Editing a minibinder against tyrosine recombinase XerD

The target was the bacterial tyrosine recombinase XerD.

Target sequence: MSKTPLNKLFFSKTRDFLDLYLTSQCNRSKYTIKSYRDALSIFRRYITEEKYFSIKNFKFDDCTREFVLDFMVYMQSKNYAKTTCNQRLAAIKAYLWYVADGEISIQQIALSVSHVPFLKEPQKKKEIISNDNLKAILAAPNNSKIGIRDTTIMVILYDTAIRLSELLDLKLSDVNLSGPTPYLRVTGKGDKERIVSITDKTVNHIKRYISYYHDKKNTVISELLFYTIINGNINRMSPGNVERIINKYANQTRQEHPDLPIHVHPHMFRRTRATNLYQSDVELELVSRILGHESTQTTRIYATPSLEMLKSAMERSAPSMPDEEPLWLGDEEELARLCGLR

Starting binder: DEFEELYELFLRLRIAASLYFDDDEDEIERFLLQHFGFLYLVLRSLFFDPDSSDFAESFLSSLSDEAFSSFVEDFIEKAEDFIDDFFGDSS

A model of the two together, with the target as the first chain:
């Protein structure tokens, strides 16, 4: 009669991984956690239905590179999509690395399984606006009061790469055109502010726009940089209105620029500008800041000396202490539920 | 040093993913977790979450040299492939 300690059983940690680690420590989306749970649940069914194992006896040592390769072949034989197969493989790899913390034998297993290749997925290229098409769209509005507004909207969206919602929330007080470095104060997600520099050309467009829409002689005084007047009331411009404005100029431009994408959306200006900044070797932290990504600039979080100190301490004082582990008793379905699986 | 290079690569990866998915945070997180796995979680904790950086440091220090090299090399290869496919090679 053979007894297997719980800490050697592959599924012994799946509940902690799914319910505690991913849920509480990593603030993962519910879709991601469900996807990982489904993947491990399918793997459990595979080992019982196809490989004559059970939760009670499938050990980490049984989960070899070749075993996982067989699982990949099995899923392909069932005509699962490549994305599904890869997602399930990713869950197994992530689980093994989670368990590998402090467990040298599990580290070797996780390493071996890490070499199982993902299936090649086609990658869809996202469209940007060419330089010629960009120049044409930005030049499309005329010199009317409305044309000046429309040009300024598109110029800011491109030059600063900010989100449409951020542009529409800009206040006149957020615009600093004086001094040696003109800038916008942009408020993003979670009311977090950032400073985005603007070019002299953009400054000139904004000054011209302000002279028409925020003239002190106007009877209407708006806190918002961009606004509409409906029944005498100042309103924030709607995202839909800006989308229609951009589409109008794209349609006009397409007559002489037929390679312009069929749909031109405000986020394409952001994608195009960010791509150009990246390709121009702008500092990565600056690009990240312009885009409004959360980032710490502190290097102390990953200081190399602290890792060296930890490695040294672990090497000096790591005794091996095997513990008696409880055995799993119960049927396969009950144990699957206890492991957080189906 | 190696962690500064990993940090810069991680930033490039986040920039590329955010532009590819048009700032859809759920899709970005799903993609990064699917393709980069547990190392994505560890590096995010190390670089951007001072409250959980001790776990990340402890985990990385527990790895054998072989496991550490393989773990990091897999991340680098996949991240560079995605970044290069999205941004293309420089002219």
């Amino acid at each position: 009669m053979s007894k297997t300690p719980l800490n050697k059983l592959f599924f012994s940690k799946t509940r902690d991984f799914l319910d505690l680690y991913l849920t509480s420590q990593c603030n993962r989306s519910k879709y991601t956690i469900k996807s990982y749970r489904d993947a491990l649940s399918i793997f459990r069914r595979y080992i019982t239905e196809e490989k004559y194992f059970s939760i009670k006896n499938f050990k980490f040592d049984d989960c070899t590179r070749e075993f996982v390769l067989d699982f990949m072949v099995y899923m392909q034989s069932k005509n699962y999509a490549k994305t599904t197969c890869n997602q399930r493989l990713a869950a197994i790899k992530a689980y093994l690395w989670y368990v590998a913390d402090g467990e040298i034998s599990i580290q070797q297993i996780a390493l071996s399984v890490s070499h199982v290749p993902f299936l090649k997925e086609p990658q869809k290229k996202k469209e940007i606006i060419s330089n010629d098409n960009l120049k044409a769209i930005l030049a499309a509005p005329n010199n009317s009061k409305i044309g000046i507004r429309d040009t300024t909207i598109m110029v800011i969206l491109y030059d600063t790469a900010i989100r449409l919602s951020e542009l529409l929330d800009l206040k006149l007080s957020d615009v600093n055109l004086s001094g040696p470095t003109p800038y916008l104060r942009v408020t993003g997600k979670g009311d977090k502010e950032r400073i985005v520099s603007i070019t002299d050309k953009t400054v000139n467009h904004i000054k011209r726009y302000i002279s028409y829409y925020h003239d002190k002689k106007n009877t209407v005084i708006s806190e918002l940089l961009f606004y509409t007047i409906i029944n005498g009331n100042i309103n924030r411009m709607s995202p839909g209105n800006v989308e229609r404005i951009i589409n109008k100029y794209a349609n006009q431009t397409r007559q002489e620029h037929p390679d312009l994408p069929i749909h031109v959306h405000p986020h394409m200006f952001r994608r195009t500008r960010a791509t150009n900044l990246y390709q121009s070797d702008v500092e990565l932290e600056l690009v990240s800041r312009i885009l409004g990504h959360e980032s710490t600039q502190t290097t102390r979080i990953y200081a190399t000396p602290s890792l060296e100190m930890l490695k040294s301490a672990m090497e000096r004082s790591a005794p091996s202490m095997p513990d008696e582990e409880p055995l799993w008793l119960g049927d396969e379905e009950e144990l699957a539920r206890l492991c957080g699986l189906r | 040093d190696e962690f500064e290079e990993l940090y810069e690569l991680f930033l490039r990866l986040r920039i590329a993913a955010s532009l590819y998915f048009d700032d859809d945070e759920d899709e970005i997180e799903r993609f990064l977790l699917q393709h980069f796995g547990f190392l994505y979680l560890v590096l995010r904790s190390l670089f951007f979450d001072p409250d959980s950086s001790d776990f990340a440091e402890s985990f990385l220090s527990s790895l054998s040299d072989e496991a550490f090299s393989s773990f990091v090399e897999d991340f680098i290869e996949k991240a560079e492939d995605f970044i290069d496919d999205f941004f293309g090679d420089s002219s």

Every structure and binding outcome here came from computation, and nothing was measured experimentally.

1. The starting binder, the first template, received glutamine in place of Glu8, phenylalanine in place of Leu19 and threonine in place of Ser62. Glu8 had rested on the target's Leu284, Leu19 on its Arg271, Ala274 and Leu291, and Ser62's backbone had hydrogen-bonded to its Gln107. The trial ranked worse and gave no reliable complex. A ring at position 19 may have been too bulky, but no edit was tested separately.

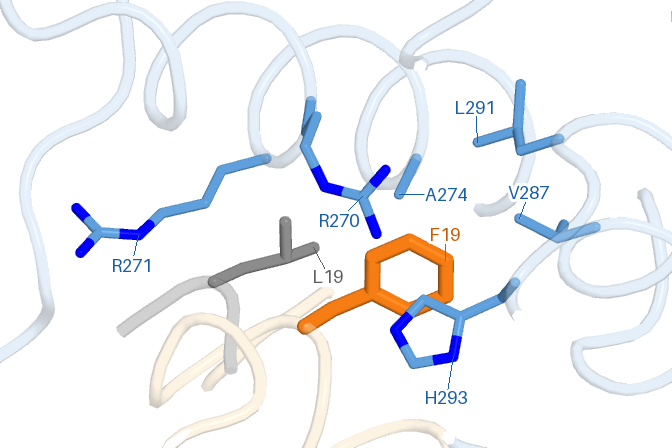
Phenylalanine (orange) in place of Leu19 (gray), with the target's Arg271, Ala274 and Leu291 among the blue residues. Throughout, dashed lines are the polar contacts of just the one model drawn; a bond that most other predictions lack is treated as absent in the text.

2. Tryptophan went in place of Phe3, threonine in place of Ser70 and glutamate in place of Asp85. Phe3 had touched the target's Leu307, Ser70 had grazed its Leu111, and Asp85 had lacked a steady partner. Predicted binding was about unchanged, and the template stayed. The binder shifted, and none of the new side chains held a contact, suggesting that Phe3's had been dispensable.

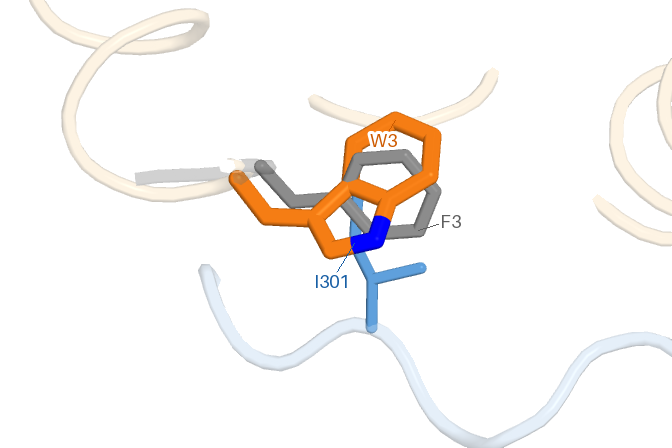
Tryptophan in place of Phe3 near the target's Ile301, with the old binder overlaid on the new pose.

3. This trial put leucine in place of Asp1, lysine in place of Glu29 and of Tyr40, and leucine in place of Phe82. Only Glu29 had been firmly engaged, in a salt bridge with the target's Arg28, which Tyr40 also brushed. The edits were predicted to weaken binding and were dropped. The binder could not be placed reliably, perhaps because the lysines brought positive charge toward that arginine.

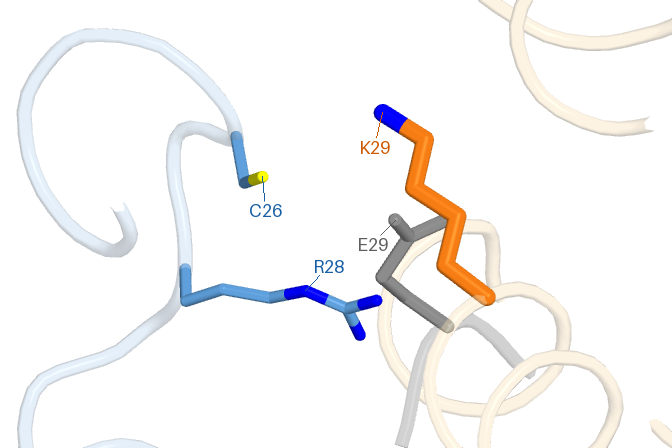
Lysine in place of Glu29, with the target's Cys26 and Arg28.

4. Next came tryptophan in place of Gln34, phenylalanine in place of Leu63 and valine in place of Phe87. Gln34 had skimmed the target around Gln87 and Ala90, Leu63 had met the target's Gln107, and Phe87 had lain against its Thr275 and Tyr278. The variant underperformed in silico and was discarded. With no dependable pose, crowding by the new rings and loss of the old one both remained possible causes.

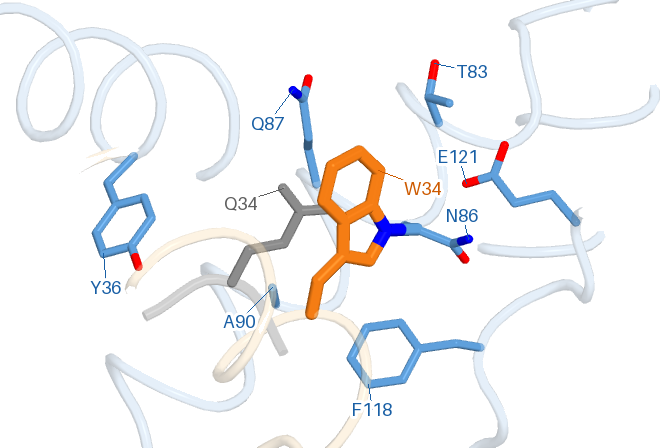
Tryptophan in place of Gln34, with the target's Tyr36, Gln87, Ala90 and Phe118.

5. The lone edit was asparagine in place of Asp85, which had no lasting target contact. It was predicted to strengthen binding, and this design became the template. Asn85 settled against the target's Gln123, while the binder's Tyr20 gained contact with that glutamine and a backbone hydrogen bond to the target's Lys126. A neutral amide probably sat more comfortably there than a carboxylate, which is costly to shield from water.

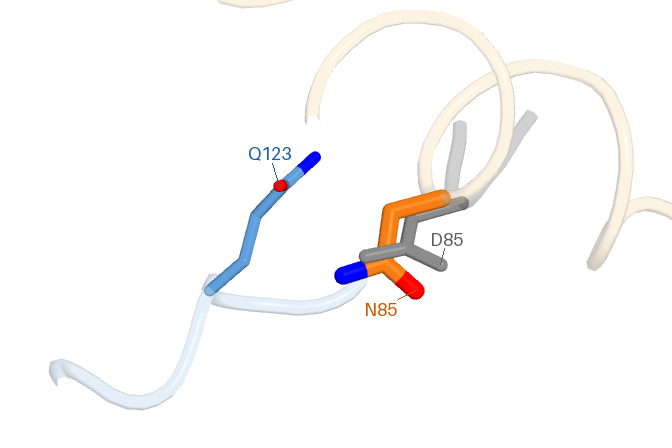
Asparagine in place of Asp85, beside the target's Gln123.

6. Isoleucine went in place of Lys78, which had leaned on the target's Phe118. The edit was predicted to be harmful and was not kept. Ile78 lost that contact, the binder moved, and its Phe38 left the target's Tyr98. Lysine's long, flexible chain probably reached a ring that a short, branched one could not.

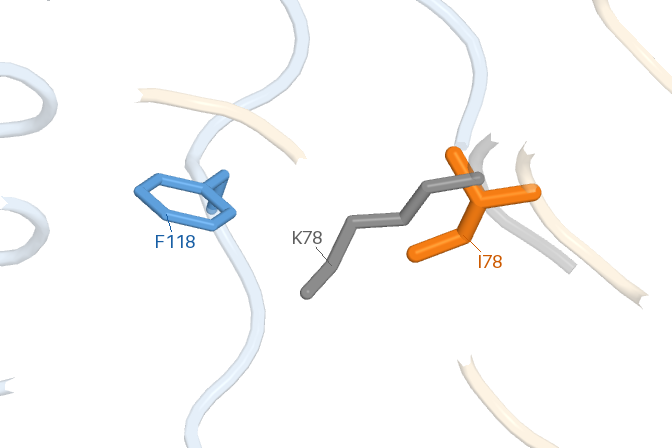
Isoleucine in place of Lys78, with the target's Phe118.

7. The edits were leucine in place of Phe3, phenylalanine in place of Tyr20, lysine in place of Asp23 and proline in place of Phe38. On the target, Phe3 had touched Leu307 and Leu310, Tyr20 had hydrogen-bonded to Lys124's backbone, Asp23 had paired with Arg163 and Arg270, and Phe38 had nestled among Tyr21, Ala94, Trp97 and Tyr98. The design ranked far worse, leaving the template intact. No credible complex emerged. Losing a hydroxyl, reversing a charge beside arginines and putting proline into a helix could each have contributed.

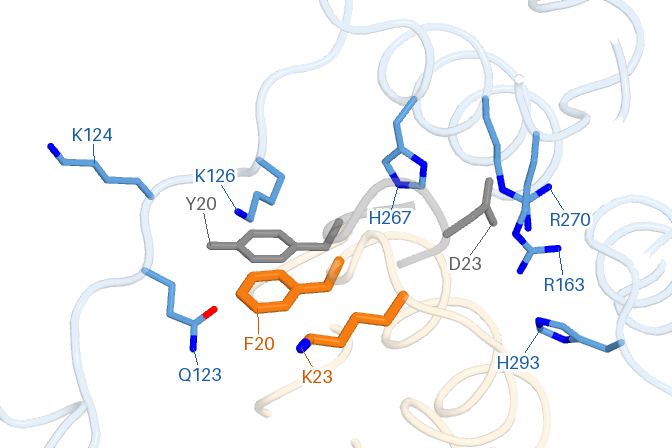
Phenylalanine in place of Tyr20 and lysine in place of Asp23, with the target's Lys124, Lys126, Arg163 and Arg270.

8. Glutamate was tried in place of Arg14, then hydrogen-bonded to the target's Ser288. The edit was predicted to be harmless, though no improvement, so the template remained. In a shifted pose, Glu14 bonded to the target's Ser295 instead. Serine can partner either charge, which may explain the tolerance.

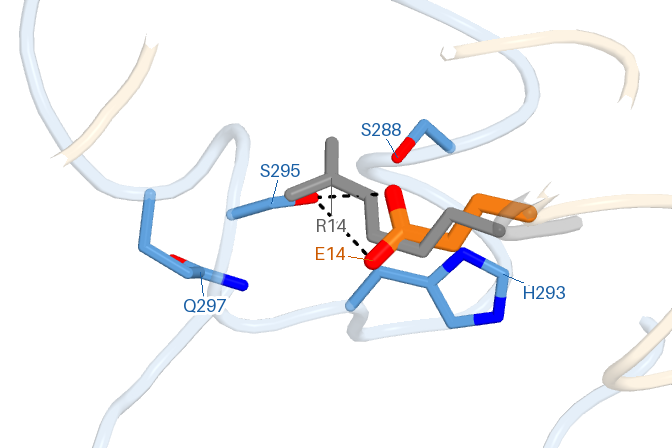
Glutamate in place of Arg14, with the target's Ser288, His293 and Ser295.

9. This trial introduced aspartate in place of Leu33, phenylalanine in place of Gln34, tyrosine in place of Leu46 and arginine in place of Ser53. Leu33 had touched the target's Cys26, Thr32 and Tyr36, and Gln34 its Gln87, while the others had been unengaged. The combination was predicted to boost binding greatly and became the template. Asp33 formed a salt bridge with the target's Arg28 and a hydrogen bond with its Tyr36. Phe34 spread across the target's Ser35, Tyr36, Gln87, Ala90 and Ala91, whereas Tyr46 and Arg53 merely grazed its Thr298. Charge pairing and burial of the ring were the likeliest benefits, though neither was isolated.

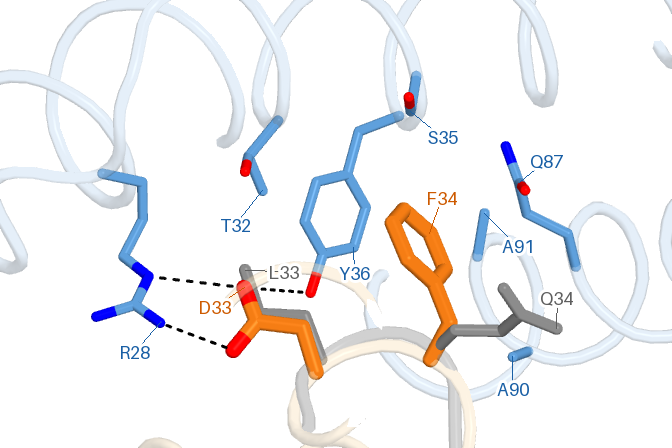
Phenylalanine in place of Gln34 and aspartate in place of Leu33, with the target's Arg28, Tyr36, Gln87, Ala90 and Ala91.

10. Arginine went in place of Glu8, and histidine in place of both Tyr20 and Phe87. Glu8 had met the target's Leu284, Tyr20 its Gln123, Lys124 and Lys126, and Phe87 its Thr275, Tyr278 and Gln279. Predicted binding diminished, and the edits were abandoned. Arg8 preserved its contact, but His20 only skimmed the lysines and His87 retained just Tyr278. The smaller, more polar rings probably covered these surfaces less well.

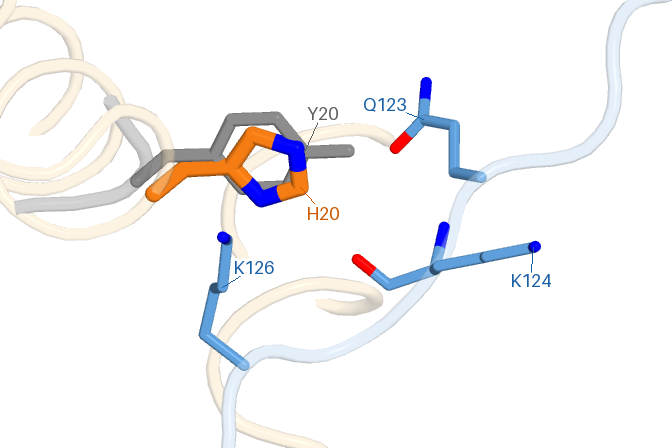
Histidine in place of Tyr20, with the target's Gln123, Lys124 and Lys126.

11. Arginine in place of Glu8 was combined with glutamate in place of Arg14 and asparagine in place of Ser52. Glu8 had rested on the target's Leu284, while Arg14 and Ser52 had hydrogen-bonded to the backbone at its Glu294 and Gln25, respectively. This design outperformed the template in silico and replaced it. Arg8 stayed on Leu284, Glu14 brushed the target's His293, and Asn52 touched Gln25. Both hydrogen bonds were gone, so the contacts did not explain the gain.

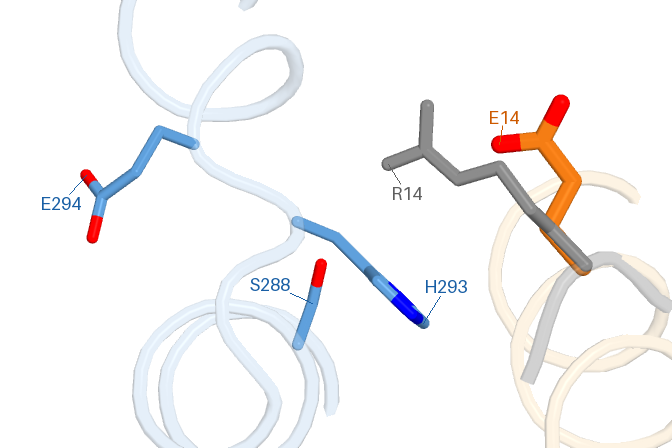
Glutamate in place of Arg14, with the target's Ser288, His293 and Glu294.

12. The template received leucine in place of Phe38, glutamate in place of Asp74 and arginine in place of Lys78. Phe38 had occupied the target's aromatic patch around Trp97, Lys78 had touched its Phe118, and Asp74 had been free. The result ranked worse and was set aside. Glu74 paired with the target's Lys93 and Arg78 still reached Phe118, but Leu38 lost the target's Tyr98. Incomplete filling of the patch was a plausible cause.

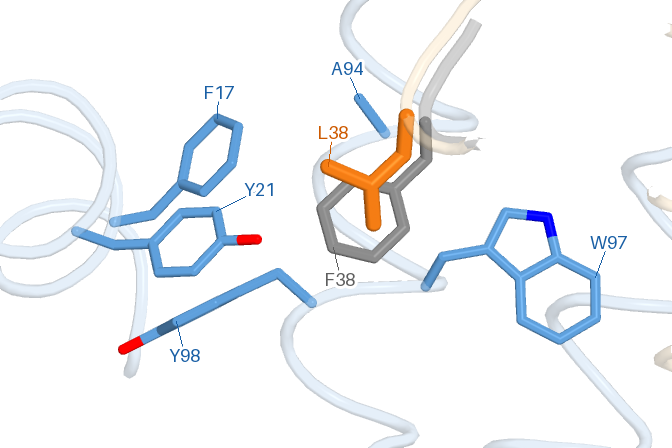
Leucine in place of Phe38, with the target's Tyr21, Ala94, Trp97 and Tyr98.

13. Glutamate in place of the unengaged Asp74 was then tested alone. It ranked about level with the template and was not adopted. Glu74 made only glancing contact with the target's Lys93, Ser114 and Phe118, suggesting that the previous loss had arisen at position 38 or 78.

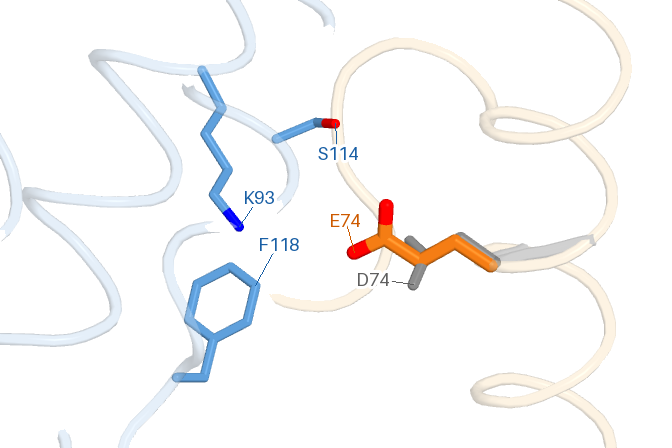
Glutamate in place of Asp74, with the target's Lys93, Ser114 and Phe118.

14. The edits were arginine in place of Phe34, isoleucine in place of Leu41, glutamate in place of Asp74 and aspartate in place of Asn85. Phe34 had covered the target's surface around Tyr36 and Ala90, Leu41 had touched its Cys26 and Arg28, Asn85 had grazed its Gln123, and Asp74 had been free. Binding was predicted to weaken sharply, so the template stood. Arg34 paired with the target's Glu121 but left Tyr36, Ala90 and Ala91, while Ile41 kept the old contacts. The salt bridge probably could not repay the lost nonpolar burial, and undoing trial 5 may have added to the cost.

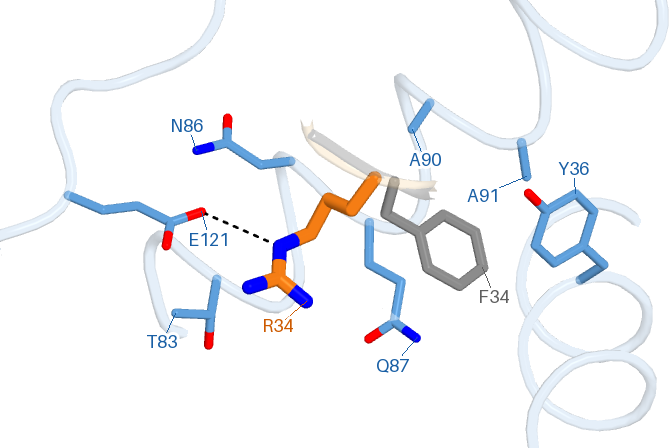
Arginine in place of Phe34, with the target's Tyr36, Ala90, Ala91 and Glu121.

15. Alanine went in place of Asp22, tyrosine in place of Phe55 and leucine in place of Glu57. Asp22 had bonded to the target's His267 and Arg271, Phe55 had touched its Tyr21, Tyr98 and Asp101, and Glu57 had lacked a partner. The ranking hardly moved, and the template was retained. Ala22 lost the polar bonds, Tyr55 kept only Tyr21, and Leu57 found nothing. New contacts from the binder's Arg30 to the target's Tyr31 may have compensated.

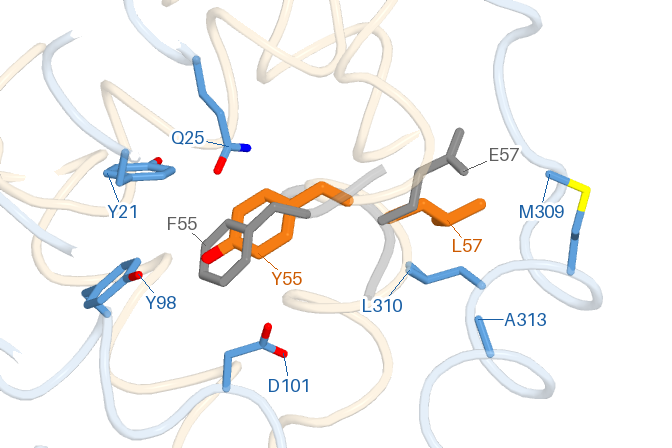
Tyrosine in place of Phe55 and leucine in place of Glu57, with the target's Tyr21, Tyr98, Asp101 and Leu310.

16. This trial placed proline in place of Leu19, glutamate in place of Asp22 and tyrosine in place of Phe38. Leu19 had touched the target's Arg271 and Ala274, Asp22 had bonded to its His267 and Arg271, and Phe38 had filled the aromatic patch. The set was predicted to be very harmful and was rejected. Tyr38 kept the patch and hydrogen-bonded to the target's Tyr21, while Glu22 lost its polar bonds. Pro19 lost Ala274 and a backbone hydrogen bond to Arg271, and the neighbouring Tyr20 left the target's Gln123 and Lys126. Since losing Asp22's bonds had been tolerated, helix distortion by proline seemed the likeliest cause.

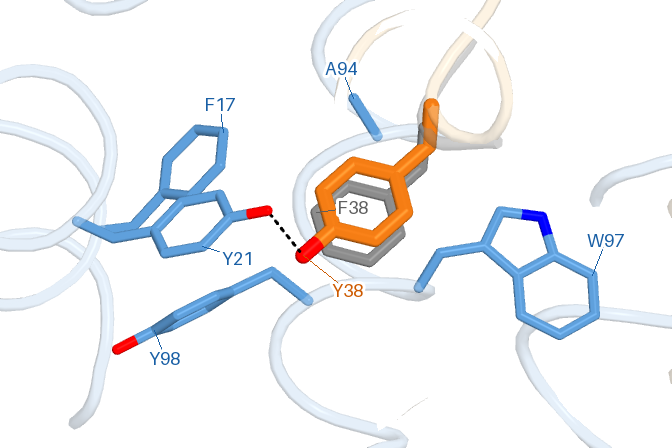
Tyrosine in place of Phe38, with the target's Tyr21, Ala94, Trp97 and Tyr98.

17. Arginine went in place of Phe38, valine in place of Leu41, lysine in place of Arg44 and glycine in place of Asp54. Phe38 had sat in the aromatic patch, Leu41 and Arg44 had contacted the target's Cys26 and Arg28, and Asp54 had been unengaged. The variant underperformed in silico and was not kept. Arg38 left the patch to pair with the target's Asp101, and Val41 and Lys44 lost their contacts. Again, a salt bridge apparently failed to make up for lost packing.

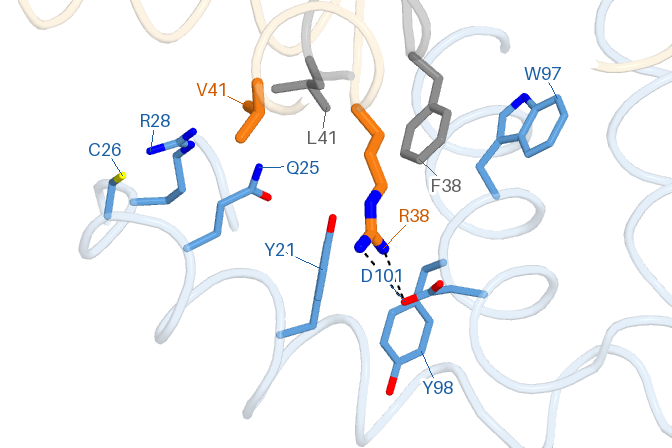
Arginine in place of Phe38 and valine in place of Leu41, with the target's Tyr21, Arg28, Trp97 and Asp101.

The best design came from trial 11 and also carried the edits of trials 5 and 9. It ranked far better than the start, with a confidently predicted interface.

Final binder: DEFEELYRLFLRLEIAASLYFDDDEDEIERFLDFHFGFLYLVLRSYFFDPDNRDFAESFLSSLSDEAFSSFVEDFIEKAEDFIDNFFGDSS

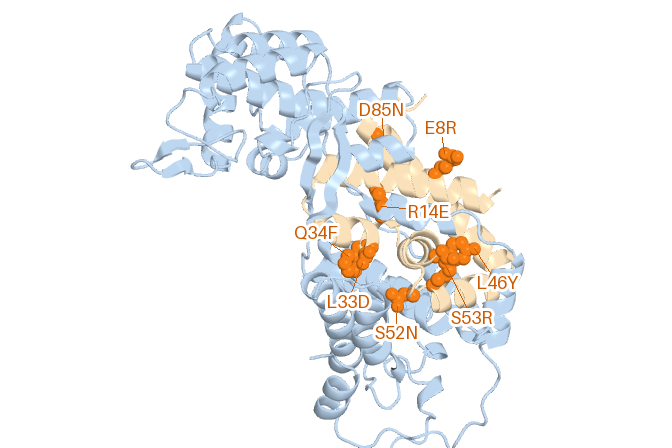
The final complex, with the target pale blue, the binder pale orange and the side chains changed from the start as orange spheres.

The predictions favored aromatic rings on the target's nonpolar surfaces: binder Phe34 by the target's Tyr36 and Ala90, Phe38 by its Trp97 and Tyr98, and Phe87 by its Tyr278. They also favored acids facing the target's arginines, with binder Asp23 at Arg163 and Arg270, and Glu29 and Asp33 at Arg28. Elsewhere on the binder, they supported Leu19 and Tyr20 together, a long side chain at 78 and neutral asparagine at 85, while positions 14 and 74 were tolerant. Most of these preferences rested on grouped edits. On that evidence, the changes to avoid were helical prolines, lysines facing the target's arginines, and smaller or charged replacements for the rings at 20, 34, 38 and 87.